Interviewer: An exposed tyrosine stands out on a helix of TusB, a sulfurtransferase complex subunit from Candidatus Methylospira mobilis, and a nanobody is modelled against it.

The target sequence: MSTLHLLSQPQALEACLSRAEEGDVVLILGAGALVCRHPEKCATRINLQWRVMRDALEMHGITEARLPHSLQCIDYAAFVDLAAAASRCLSWF

The starting nanobody: QVQLVESGGGLVQAGDSLTLSCAASGRTFSINSMGWFRQHPGKEREFVASILRSDGTTYYADSVKGRFTISRDDVKNMVYLQMNSLKPEDTAVYYCAALVRFPFPGVDEYHWYWGQGTQVTVSS

How do they meet?

Designer: The structures and binding effects are all computed, not measured, and may be mistaken. Numbering is sequential along each chain, with no antibody scheme. That tyrosine, the target's Y76, meets the binder's F47, S50 and Y59. Further along the helix, the target's V80, A83 and A84 lie against the binder's F37, W112 and W114. CDR3 residues 107 to 110 follow the target's R88 to F93, pairing backbone to backbone with a strand.

Interviewer: The first step mutates the binder: L to F at position 99, F to R at 104 and W to V at 112. In this CDR3, L99 has no lasting contact, F104 grazes the target's F93, and W112 covers its V80, A83 and A84, hydrogen bonding to A83's backbone. What does this do to affinity?

Designer: It raises predicted affinity, making this the working design. F99 settles on A83 and A84, V112 keeps only A84, and R104 makes no stable contact. The ring at 99 may take over from the tryptophan, though no single mutation can be credited.

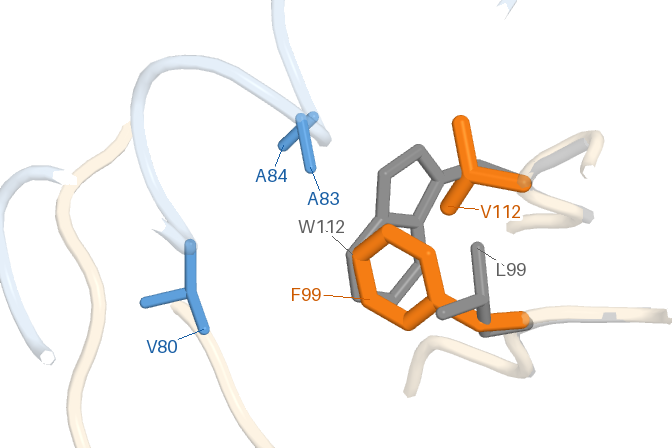
W to V at 112 and L to F at 99 beside V80, A83 and A84, with old side chains gray, new ones orange and target residues blue. Only one of the repeated predictions is pictured each time, with dashes for its possible hydrogen bonds; the text follows the consensus of the predictions, so the two can differ.

Interviewer: Assess whether F to A at position 99, R to M at 101 and V to W at 112 damage binding. F99 and V112 share the target's alanine patch; R101 has no regular partner.

Designer: They do; predicted binding suffers. W112 regains its hydrogen bond and covers both alanines, but A99 and M101 hold no contact. Tryptophan apparently cannot offset the other changes.

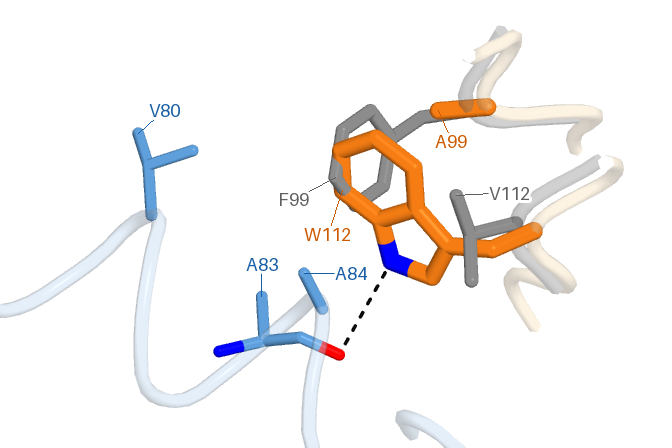
V to W at 112 and F to A at 99 near the target's V80, A83 and A84.

Interviewer: Statement: F to Y at position 99, whose ring rests on the target's A83 and A84, would impair recognition. True?

Designer: True, in the prediction. Y99 keeps A83 but loses A84. The added hydroxyl probably fits this nonpolar patch poorly.

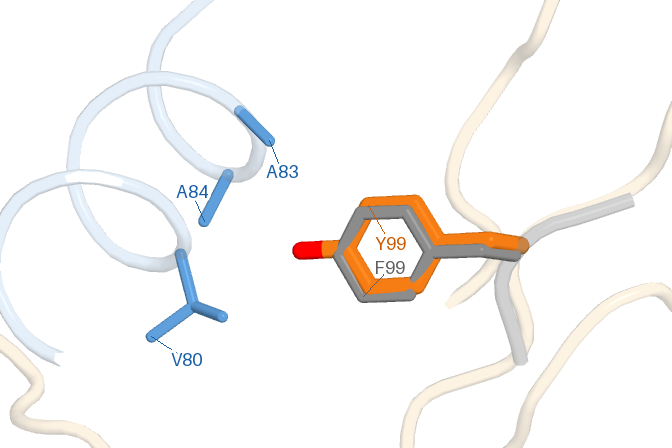
F to Y at 99 near the target's V80, A83 and A84.

Interviewer: What does V to K at position 107 do? The valine nestles against the target's L90, S91 and W92.

Designer: It sharply reduces predicted affinity, and no reliable pose emerges. A long, charged side chain likely clashes with that hydrophobic spot.

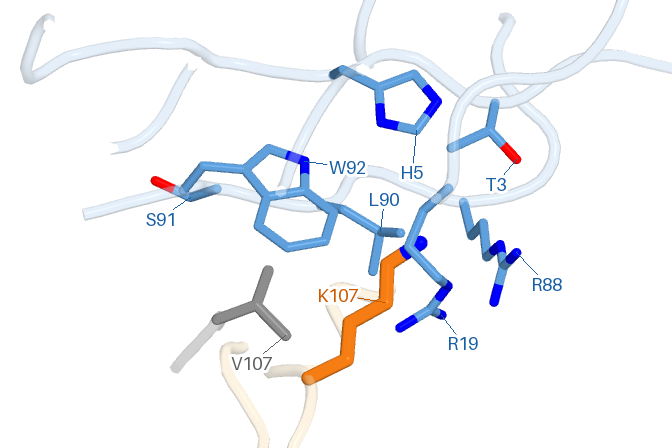
V to K at 107, laid onto the earlier pose, near the target's L90, S91 and W92.

Interviewer: Assess Y to N at position 59, F to W at 99 and D to S at 108 for damage. Y59 touches the target's Y76, F99 its alanines, and D108 pairs with S91's backbone while touching F93.

Designer: Predicted binding is stable, and the working design stays. N59 still touches Y76, W99 covers both alanines and hydrogen bonds to A83's backbone, and S108 keeps the pairing but loses F93. Gains and losses might cancel.

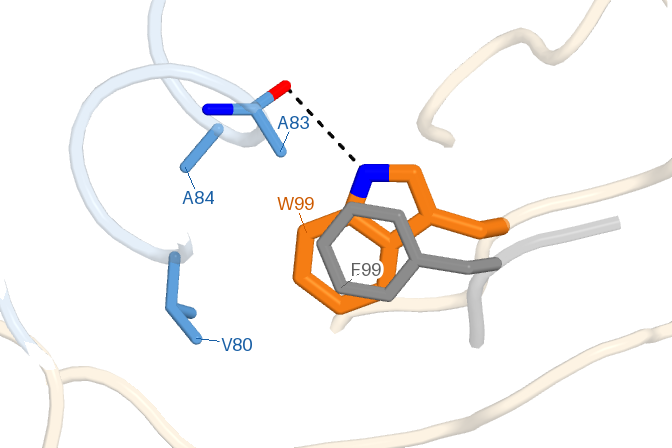
F to W at 99 near the target's V80, A83 and A84.

Interviewer: Statement: D to Y at position 108, E to T at 109 and Y to F at 110 would impair recognition. D108 pairs with the target's S91, E109 leans on L90, and Y110 pairs with C89 and touches S91. True?

Designer: True, predicted recognition is badly impaired, with no trustworthy pose. Changing three neighbours may unsettle the strand pairing, but the culprit is unclear.

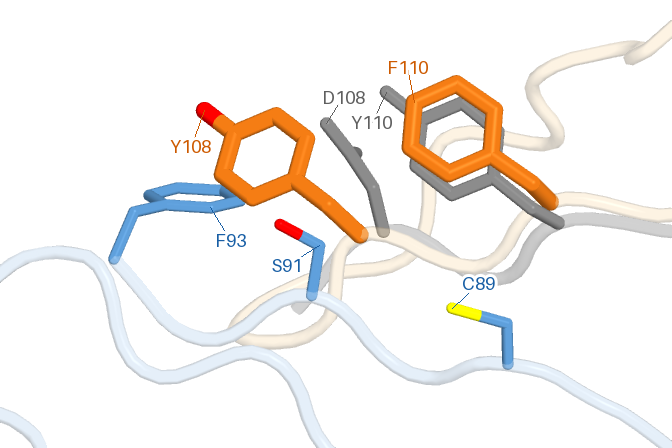
D to Y at 108 and Y to F at 110, laid onto the earlier pose, near the target's C89, S91 and F93.

Interviewer: What about D to N at position 108, where aspartate meets the target's S91 and F93?

Designer: It leaves predicted affinity about the same and isn't kept. Asparagine retains both contacts, so the negative charge seems dispensable.

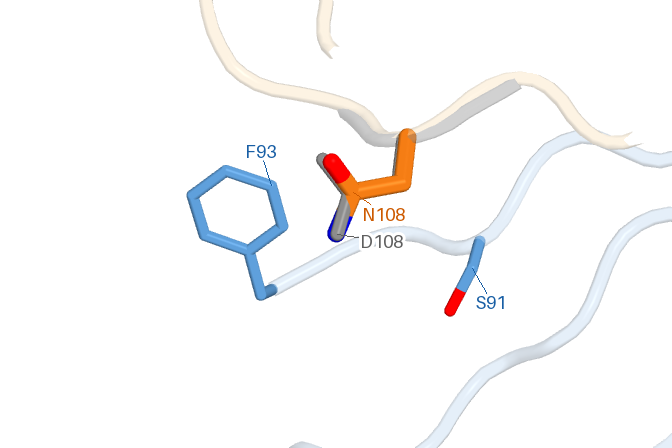
D to N at 108 beside the target's S91 and F93.

Interviewer: Assess whether S to H at position 50, in CDR2, damages binding. The serine hydrogen bonds to the target's Y76.

Designer: It doesn't; predicted binding improves, and H50 joins the working design. Histidine keeps the hydrogen bond and also lies against Y76, added ring contact that plausibly explains the gain.

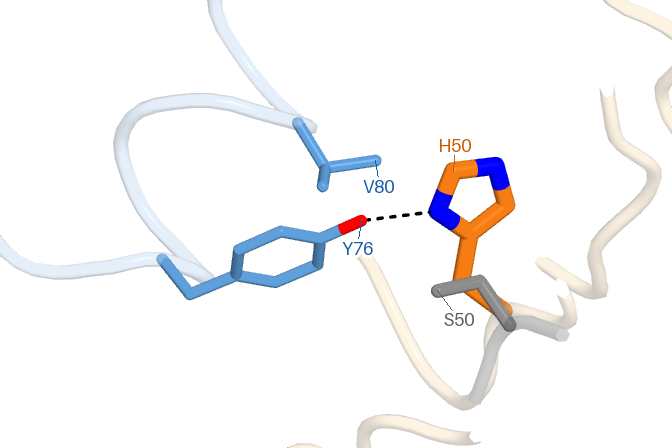
S to H at 50 near the target's Y76 and V80.

Interviewer: Statement: V to L at position 112, which touches the target's A84, would impair recognition. True?

Designer: True, and severely, by prediction. L112 still reaches A84, but the binder's F99 no longer does. The longer side chain may crowd that ring aside.

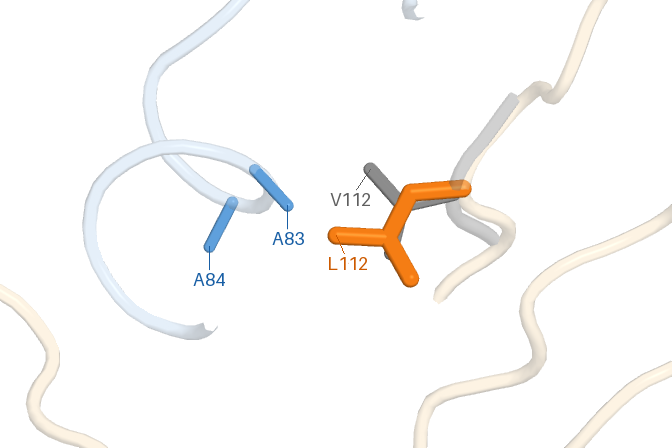
V to L at 112 beside the target's A83 and A84.

Interviewer: What do D to R at position 108, E to M at 109 and H to T at 111 do? The old residues meet the target's S91 and F93, L90, and R88, respectively.

Designer: They greatly reduce predicted affinity, leaving the pose uncertain. Removing two acids and adding arginine near the target's R88 could be unfavorable, but that is conjecture.

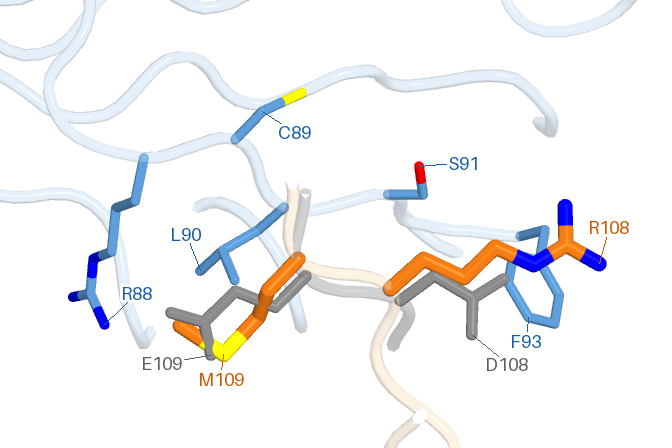
D to R at 108 and E to M at 109 along the target's R88 to S91 and F93.

Interviewer: Assess H to Y at position 50, F to N at 99 and E to W at 109 for damage. H50 engages the target's Y76, F99 its alanines and E109 its L90.

Designer: Predicted binding suffers heavily, and no dependable pose appears. Three parts of the interface change together, so blame can't be assigned.

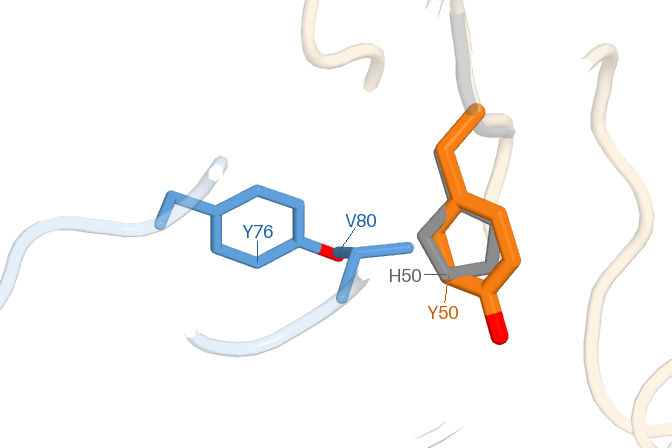
H to Y at 50, laid onto the earlier pose, near the target's Y76 and V80.

Interviewer: Statement: F to I at position 99, replacing the ring on the target's A83 and A84, would impair recognition. True?

Designer: True, the predicted loss is large. I99 makes no lasting contact. Y110 gains packing on the target's C89, but hydrogen bonds from F47 to its D81 and H50 to its Y76 vanish. The ring may help seat the whole helix.

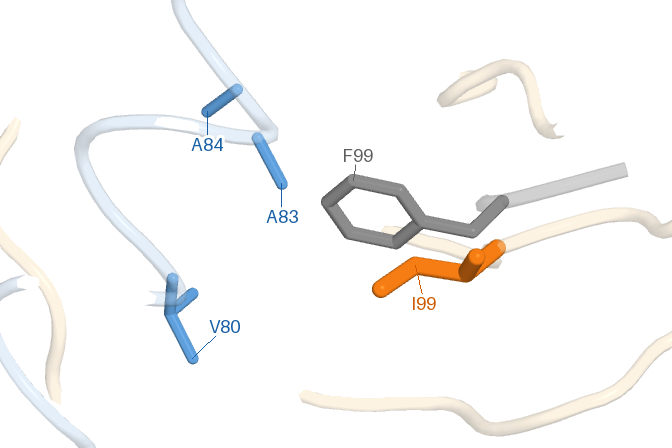
F to I at 99 near the target's V80, A83 and A84.

Interviewer: What does E to W at position 109 do alone? Glutamate rests on the target's L90.

Designer: It reduces predicted affinity, although W109 touches the target's R19, R88 and L90, and Y110 gains packing on C89. Those contacts don't explain the loss; perhaps the two arginines prefer an acidic neighbour.

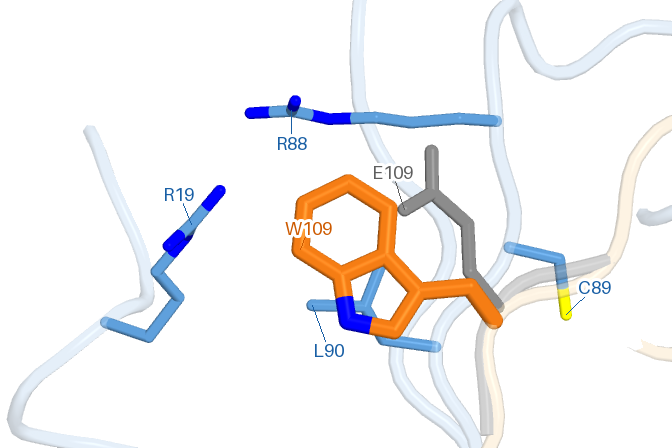
E to W at 109 among the target's R19, R88, C89 and L90.

Interviewer: Assess whether F to L at position 99, over the target's two alanines, damages binding.

Designer: It does; predicted binding falls steeply. L99 doesn't hold the patch. The same two hydrogen bonds go as with isoleucine, and F47 leaves the target's Y76. New packing by H50, L52 and Y110 doesn't compensate. With valine at 112, hydrophobicity alone seems insufficient here.

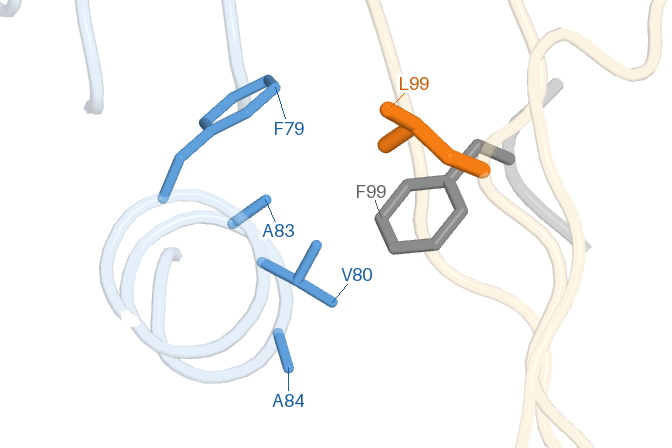
F to L at 99 near the target's F79, V80, A83 and A84.

Interviewer: Statement: Y to N at position 110 would impair recognition. Tyrosine pairs with the target's C89 backbone and lies on S91. True?

Designer: True, as modelled. N110 keeps the pairing, packs on C89 and adds hydrogen bonds to C89 and S91, yet V112 loses the target's A84. Extra polar bonds apparently don't replace the ring.

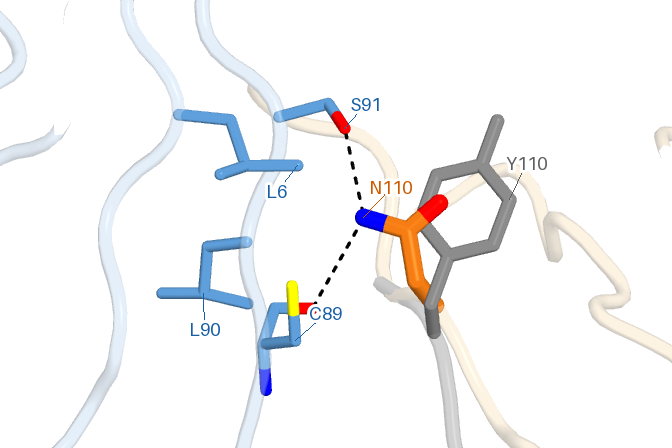
Y to N at 110 near the target's C89, L90 and S91.

Interviewer: What do H to S at position 50, D to H at 108 and H to Q at 111 do? The old residues touch the target's Y76, S91 and F93, and R88, respectively.

Designer: They cut predicted affinity drastically, with no convincing pose. Reverting position 50 gives up an earlier gain, but the other two may contribute.

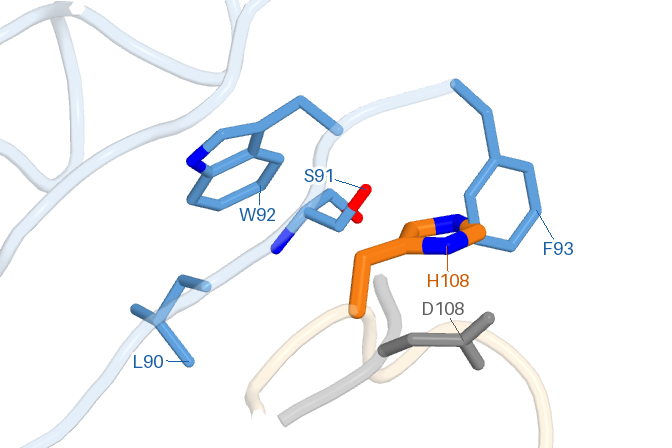
D to H at 108, laid onto the earlier pose, beside the target's L90 to F93.

Interviewer: Assess whether V to A at position 107, against the target's L90, S91 and W92, damages binding.

Designer: It does; predicted binding weakens. A107 reaches only W92, though Y110 gains packing on C89. Alanine is probably too small to fill the space.

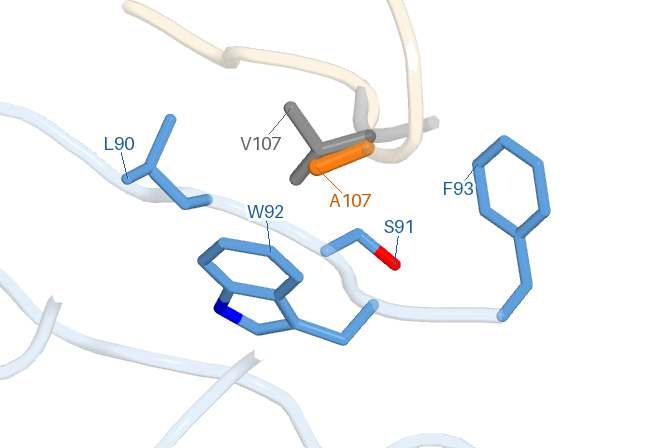
V to A at 107 beside the target's L90 to F93.

Interviewer: Statement: L to I at position 52, T to S at 57 and D to I at 108 would impair recognition. L52 brushes the target's Y76, T57 has no stable contact, and D108 meets S91 and F93. True?

Designer: Not true; predicted recognition improves, and all three enter the working design. The contact partners are unchanged. Isoleucine at 108 favors strand geometry and may suit F93, but its share isn't isolated.

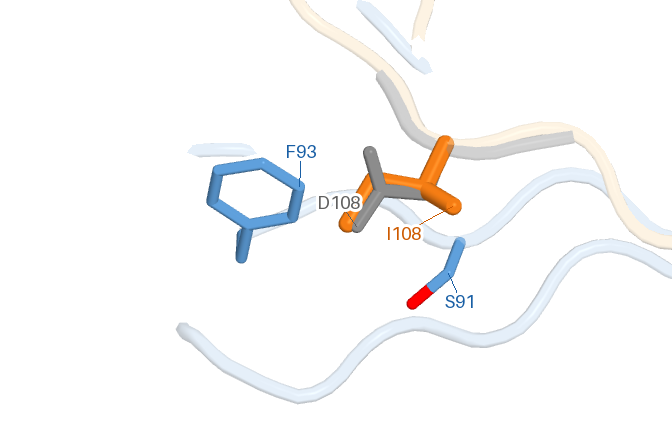
D to I at 108 beside the target's S91 and F93.

Interviewer: What do F to Y at position 99, I to V at 108 and Y to W at 110 do? F99 covers the target's alanines, I108 meets S91 and F93, and Y110 meets C89 and S91.

Designer: They reduce predicted affinity markedly. Backbone pairing survives, W110 hydrogen bonds to S91 and H50 gains the target's V80, but Y99 and V112 lose A84, and H111 loses R88. Y99, unfavorable alone, probably contributes.

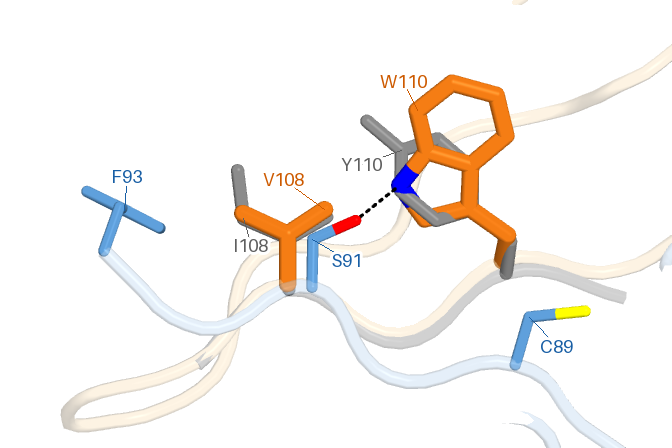
Y to W at 110 and I to V at 108 near the target's C89, S91 and F93.

Interviewer: Which design comes out best?

Designer: The working design, predicted to bind far better than the start, with a confidently modelled interface. It carries H50, I52, S57, F99, R104, I108 and V112.

Its sequence: QVQLVESGGGLVQAGDSLTLSCAASGRTFSINSMGWFRQHPGKEREFVAHIIRSDGSTYYADSVKGRFTISRDDVKNMVYLQMNSLKPEDTAVYYCAAFVRFPRPGVIEYHVYWGQGTQVTVSS

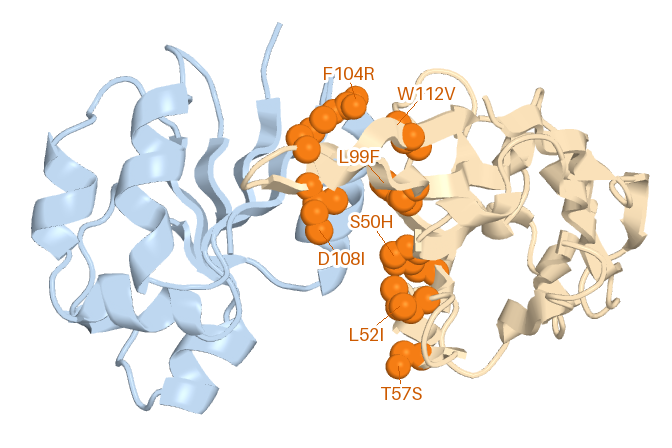
The final complex, target pale blue and binder pale orange, with side chains that differ from the start as orange spheres.

Interviewer: What does this target want from a binder?

Designer: On the helix, the predictions favor aromatic cover: framework F37, F47 and W114, with phenylalanine at 99 and a compact valine at 112 over the target's A83 and A84. Histidine at 50 suits the target's Y76. Along the strand, they favor backbone pairing through 108 and 110, with valine at 107, glutamate at 109 and tyrosine at 110. Position 108 needs no charge and accepts isoleucine.

They disfavor aliphatic residues or tyrosine at 99, leucine at 112, lysine or alanine at 107, tryptophan at 109 and asparagine at 110. Extra contacts alone don't ensure better predicted binding, especially when the hold on the helix slips.